Side-chain changes in a minibinder against a LysR family regulator

The binder covers an exposed strand and the neighbouring, largely hydrophobic helix faces of its target, a LysR family transcriptional regulator from Alphaproteobacteria. The 69-residue minibinder pairs its second strand with the target's strand, rests its first helix alongside, and drapes an acidic tail over nearby basic residues. All structures and binding outcomes here are computed predictions, not measurements.

Target sequence: MTDTPQPSLKPILRIHFSGQDRLGRGKMELLEHIRETGSISAAGRAMDMSYRRAWLLISELNHMFREPAVESQRGGQKGGGAALTPFGEELLRRFRGMETTLRAAIADDLDWLEANRSTDDASAEKP

Starting binder sequence: SEASAEEMSAALEANAPDFRRNIREGGAKAGDNLQITVKIPVKDGNYIEVTVKPADEVTPADADDADDQ

This is the structural model for those sequences.
Amino acid sequence: MTDTPQPSLKPILRIHFSGQDRLGRGKMELLEHIRETGSISAAGRAMDMSYRRAWLLISELNHMFREPAVESQRGGQKGGGAALTPFGEELLRRFRGMETTLRAAIADDLDWLEANRSTDDASAEKP
Amino acid sequence: SEASAEEMSAALEANAPDFRRNIREGGAKAGDNLQITVKIPVKDGNYIEVTVKPADEVTPADADDADDQ
């Protein structure tokens, strides 16, 4: 049939540590943008996030583990020069790996949910 | 800790049967506003949270991992 594609279901992974620390896609996207731009400020703008909020997320991340994920860089011309540490690179890689593992583990259940979404009459479909 | 991410992946795999059941039950209950949240406890009071929702309903707020208030 020629129905319009329905949006796929997306799993959103978040890890909650005791003491209110959280690790999720927000911190991971910030890491990716910091790697690309060399700047927490630029990374925040890429995510439509204020510098203060981006800084708080990175500060939280840098205190969650035994090693910091992001380090300051000298010579930042736009303020806030930053780069990922080797630990930060590994954390990002592992988190993205967990997301892949999650999708694989529940793929059949997501397909089942997709097949059973909008069990209303055909008149409820989006033509 | 260097083992932390591996422990979380292992926890997801070990809890997949309960996770599948919770997704199926949540989907049946959600009706017209499909959003399923599953929490899987791991060691030391930590837990993994998975929220399943349509991709077009994912917002920038879903990416905000800091305390709000």

Each round changes the running best binder, initially the starting design.

1. Binder loop residue A61 grazes target R14. Is A61D predicted to outperform the running best? Result: No, it is on par and is not kept. D61 finds no lasting partner on the target.

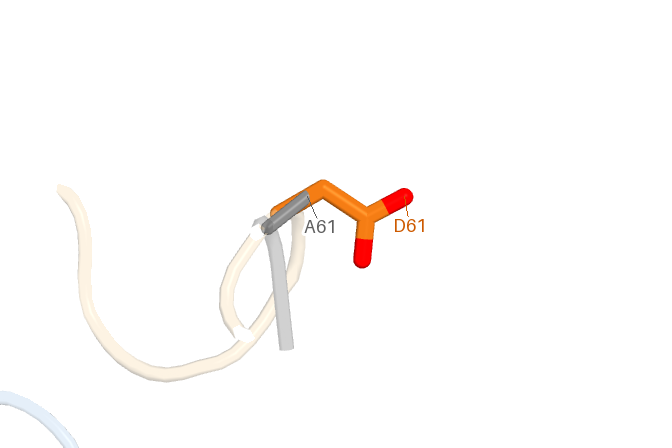
A61D, with the old side chain gray and the new one orange; target residues, blue in close-ups, are too distant to appear here. The close-ups each come from a single predicted structure, whose polar contacts are dashed; only those that persist from model to model count as bonds in the text.

2. In the binder's helix, A5 touches target R94 and M98, while A16 has no steady partner; its strand residue V52 meets target L9, P11 and L110. Do A5M, A16L and V52I make the modelled association less stable? Result: No, it becomes more stable, and this is the new running best. M5 reaches target I15, L23, L91, R94 and F95, L16 meets target A105, and I52 keeps valine's partners. Fuller hydrophobic packing probably helps, though no single change can be credited.

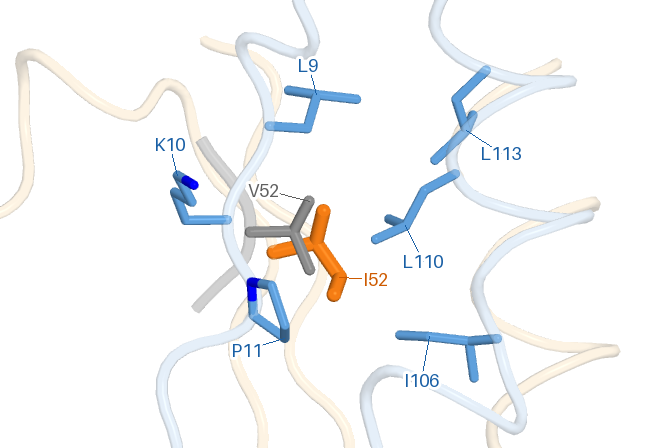
V52I among target L9, P11 and L110.

3. Binder M5 sits among target I15, L23, L91, R94 and F95. Can I order M5I without expecting to lose binding? Result: Yes, predicted binding holds steady, though M5 stays. I5 touches only target L91 and R94, so a shorter hydrophobic side chain apparently suffices.

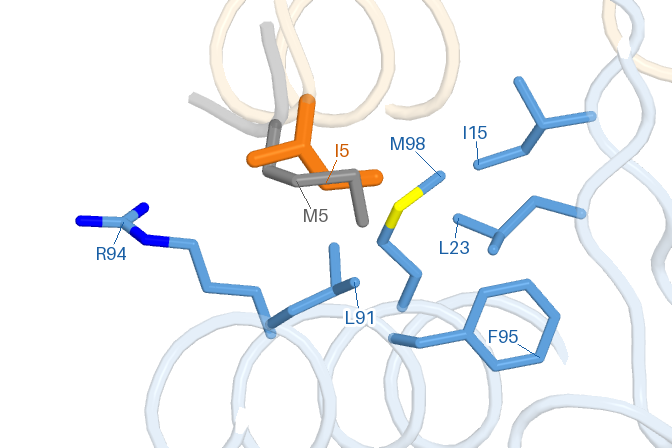
M5I with target I15, L23, L91, R94 and F95.

4. Binder strand residue I48 lightly contacts target L13, R14 and M98. Is I48L predicted to beat the running best? Result: No, they perform alike, and I48 stays. L48 rests against target I15, and the similar size and chemistry may explain the tolerance.

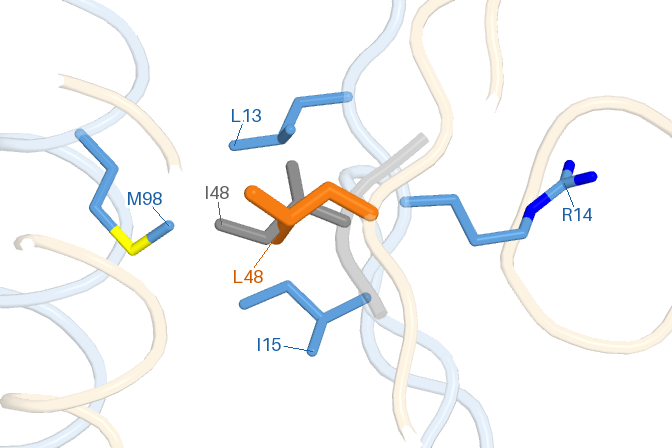
I48L beside target L13, R14, I15 and M98.

5. Binder helix residue I23 leans on target I106 and L113. Does I23F destabilize the modelled complex? Result: Yes, it becomes less stable, so I23 stays. The ring adds contacts with target D109 and L110, but binder R20 loses its packing against target D109, and binder I52 against target L9. The extra bulk may displace its neighbours.

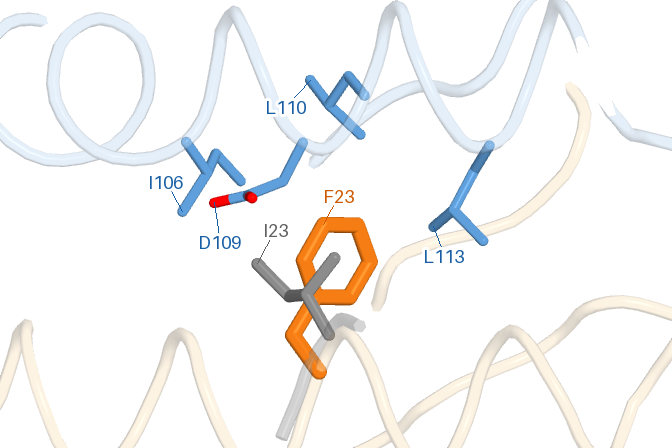
I23F with target I106, D109, L110 and L113.

6. In the binder's tail, D64 now lacks a steady partner, A66 skims target E60, and Q69 skims target Q20. Can I order D64E, A66L and Q69K and expect to retain binding? Result: Yes, predicted binding is about level; none is kept. E64 forms a salt bridge with target R53, and the L66 backbone hydrogen-bonds to the same residue. Such bonds may be worth little in an exposed tail.

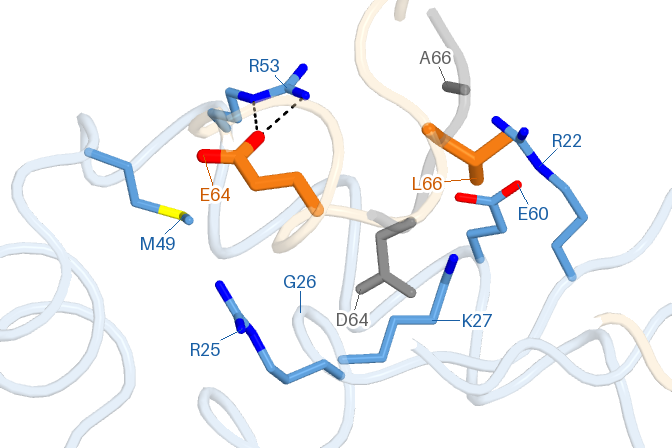
A66L and D64E near target R22, K27, R53 and E60.

7. Binder tail residue A63 brushes target R14, R25 and G26. Does A63T outperform the running best in predicted binding? Result: No, it ties and is set aside. T63 hydrogen-bonds to target G26 backbone to backbone, which does not require a threonine side chain.

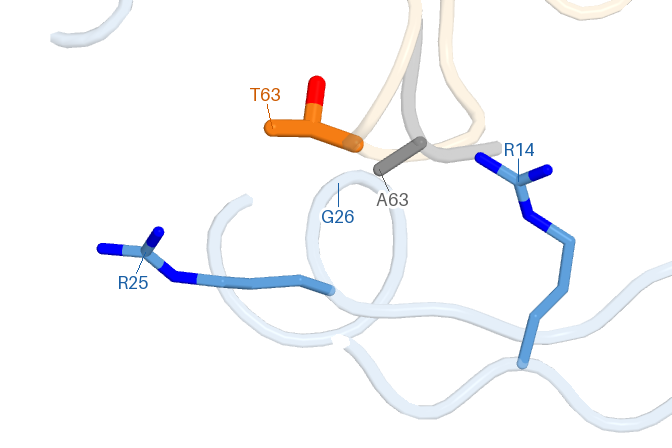
A63T beside target R14, R25 and G26.

8. The binder's last residue, Q69, only just reaches target Q20. Does Q69S make the computed association less stable? Result: No, stability is about the same, and Q69 stays. S69 makes no lasting contact, suggesting that the tip contributes little.

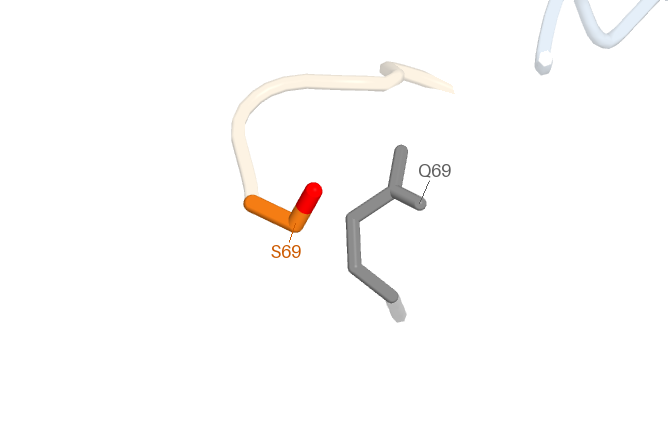
Q69S, with the old binder overlaid on the new pose and no target residue near enough to draw.

9. Binder E2, in the loop before the helix, has no steady target contact. Can I order E2R without a predicted loss of binding? Result: Yes, binding is expected to improve, and this becomes the running best. R2 lies against target F17, D21 and M64, forming a salt bridge to the aspartate and a hydrogen bond to the methionine's backbone. It probably anchors a previously idle end of the binder.

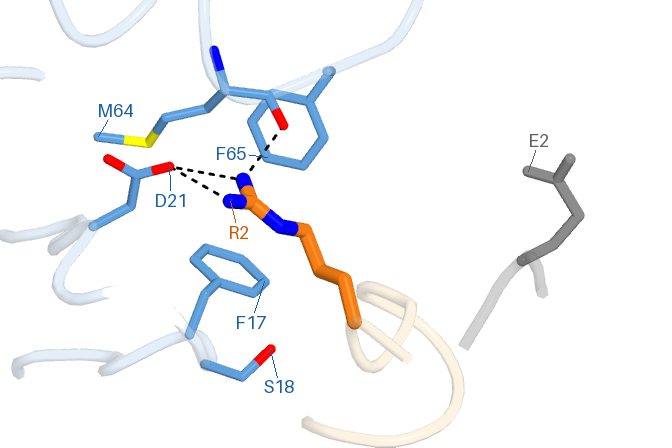
E2R near target F17, D21 and M64, with the old binder overlaid on the new pose.

10. Binder helix residue E6 forms a salt bridge with target R94. Is E6A predicted to outperform the running best? Result: No, performance is on par, and E6 stays. A6 hardly reaches that arginine, so the bridge appears dispensable.

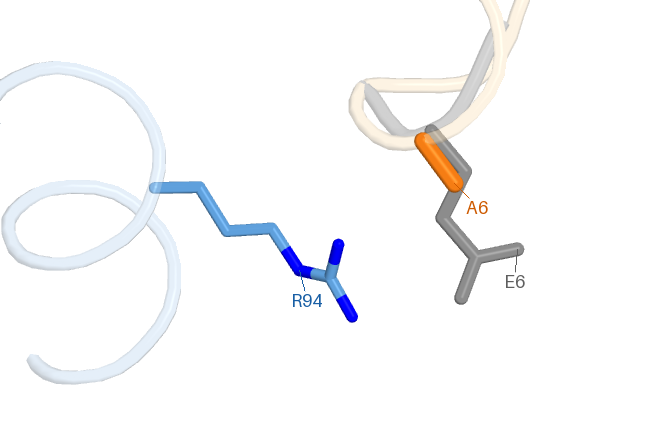
E6A beside target R94.

11. Binder loop residue D32 lies near the like charge of target D120. Does D32G weaken the modelled association? Result: No, stability is much the same, and D32 stays. G32 has no steady target contact, and any repulsion it removes was probably minor.

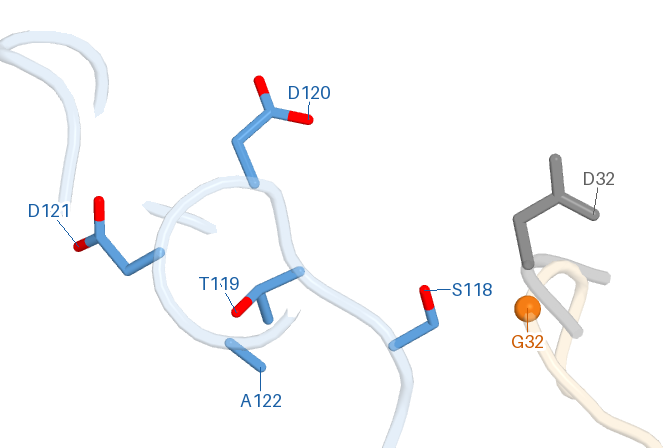
D32G near target S118 through A122.

12. Binder M5 occupies the pocket of target I15, L23, L91, R94 and F95. Can I order M5D and expect binding to hold? Result: No, predicted binding drops sharply, so M5 stays. D5 touches only target R94, and binder R2 loses its hold on target F17 and D21. A short, charged side chain likely cannot settle into this greasy pocket.

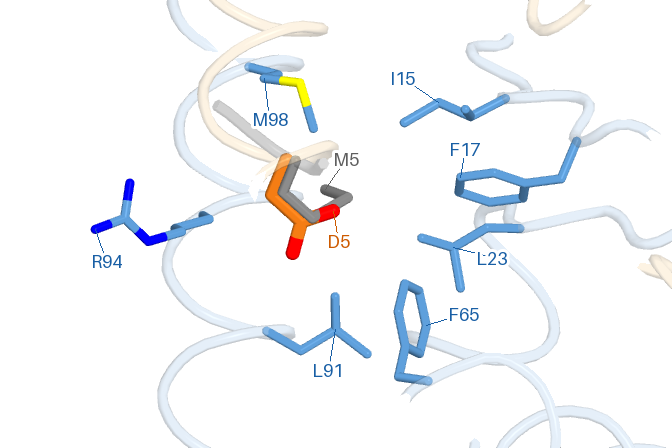
M5D with target I15, L23, L91 and R94.

13. Binder I48 makes only glancing contact with target L13, R14 and M98. Is I48D predicted to bind better than the running best? Result: No, it underperforms badly and is dropped. No reliable pose emerges, so its contacts are unknown. Since leucine is tolerated, the position may need a hydrophobic residue to support the strand, and aspartate is both charged and a poor strand former.

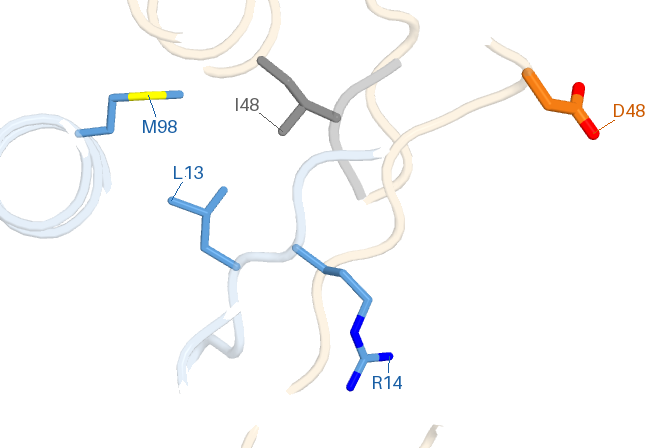
I48D overlaid on the earlier design's pose, near target L13, R14 and M98.

14. Binder loop residue V58 rests on target K10 and I12. Does V58I make the modelled complex less stable? Result: No, stability is similar, and V58 stays. I58 touches the same pair, so the added carbon seems to offer little.

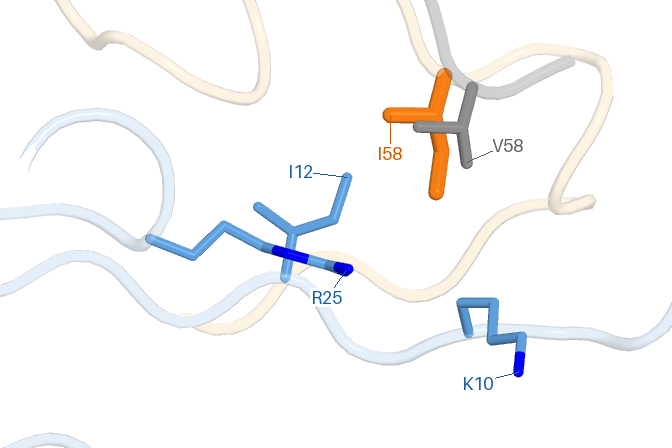
V58I beside target K10, I12 and R25.

15. Binder R2 grips target F17, D21 and M64; binder strand residue K53 pairs with target K10 and touches target I12; binder Q69 is free. Can I order R2H, K53I and Q69T without expecting weaker binding? Result: Yes, predicted binding holds, though none is kept. H2 retains arginine's partners, with a hydrogen bond replacing the salt bridge, I53 keeps the backbone pairing, and T69 remains free. A full positive charge may be unnecessary at position 2.

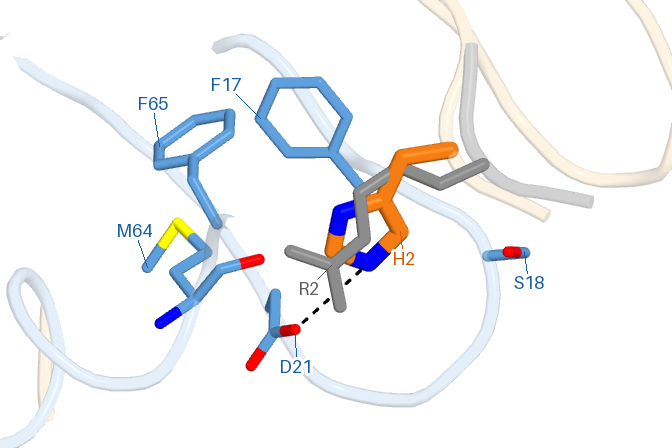
R2H with target F17, D21 and M64.

16. The backbone of binder A66 now hydrogen-bonds to target R22. Is A66D predicted to surpass the running best? Result: No, it is on par, and A66 stays. D66 forms a salt bridge with target R53 instead, perhaps an even trade.

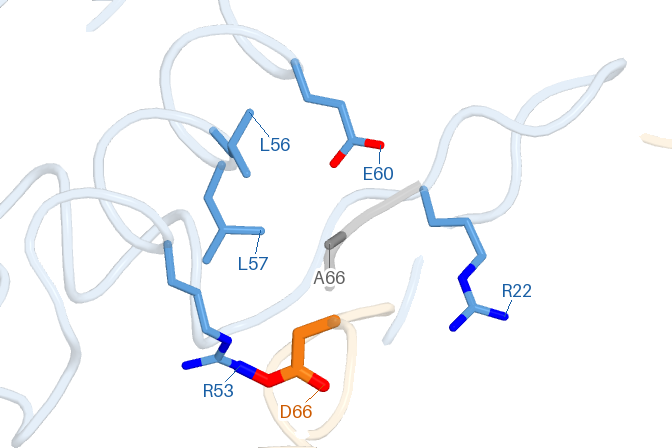
A66D near target R22, R53 and E60.

17. Binder R2 holds target F17, D21 and M64, and binder helix residue L12 meets target M98 and L102. Binder strand residue E49 bonds to target R14 and H16. Do R2A, L12E and E49M make the computed association less stable? Result: Yes, stability falls, and all are discarded. A2 merely grazes target F87 and R94, E12 loses target L102, and M49 keeps its backbone pairing but loses the salt bridge to target R14 and the hydrogen bond to target H16. Any of these losses could contribute.

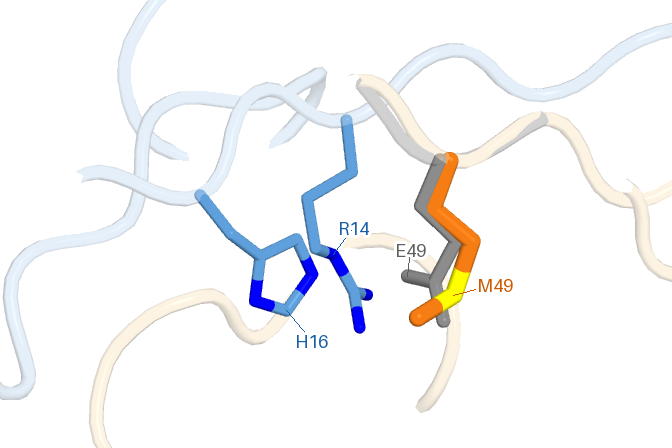
E49M beside target R14 and H16.

18. Binder helix residue F19 presses against target L102 and I106. Can I order F19L without a predicted cost in binding? Result: Yes, binding is expected to improve, making this the running best. L19 only skims those residues, and binder I23 loses contact with target L113. The contacts do not explain the gain.

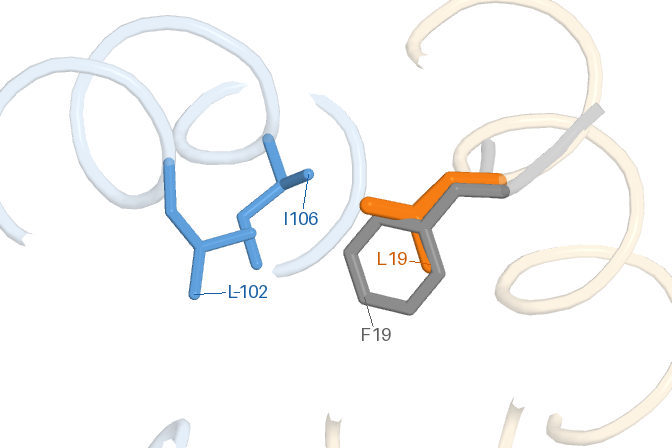
F19L beside target L102 and I106.

19. Binder M5 fills the pocket around target L91, binder helix residue R20 bonds to target A105 and D109, and binder strand residue N46 meets target F17 and S18. Are M5R, R20Y and N46H together predicted to outperform the running best? Result: No, they fall far short and are dropped. R5 sits against the like charge of target R94, Y20 packs without arginine's polar bonds, and H46 keeps asparagine's contacts. Binder R2 again loses target F17 and D21, as with M5D, so charge at position 5 is a plausible but unisolated cause.

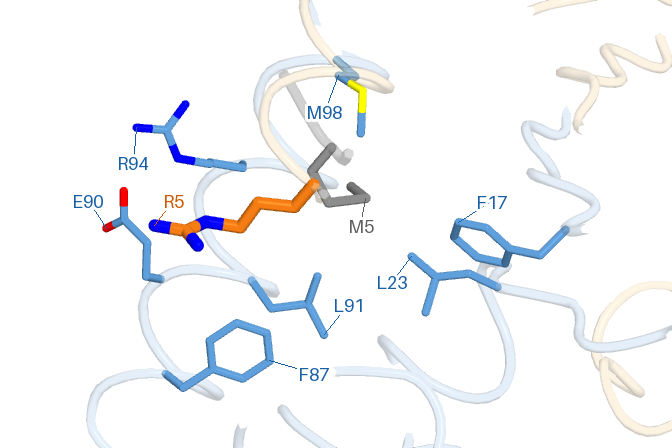
M5R with target F17, L23, L91 and R94.

The overall best carries E2R, A5M, A16L, F19L and V52I. It is predicted to bind far better than the start, with a confidently modelled interface.

Final binder sequence: SRASMEEMSAALEANLPDLRRNIREGGAKAGDNLQITVKIPVKDGNYIEVTIKPADEVTPADADDADDQ

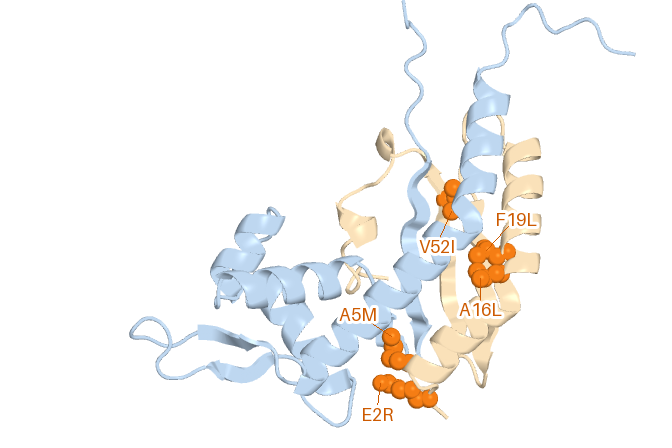
The final complex, with the target pale blue, the binder pale orange and side chains that differ from the start as orange spheres.

The predictions favor a binder whose Y47, E49, T51 and K53 pair through their backbones with the target's strand, flanked by hydrophobic side chains at binder positions 5, 8, 12, 16, 23 and 52. Methionine or isoleucine suits position 5, isoleucine or leucine suits 48, and position 2 favors arginine, or perhaps histidine, reaching target F17, D21 and M64. The best model also retains salt bridges from binder R20 to target D109 and from binder E49 to target R14, though neither is tested alone.

The predictions argue against charge at position 5 and aspartate at 48, and prefer leucine at 19 and isoleucine at 23 to phenylalanine. Added polar contacts in the tail bring no clear predicted gain.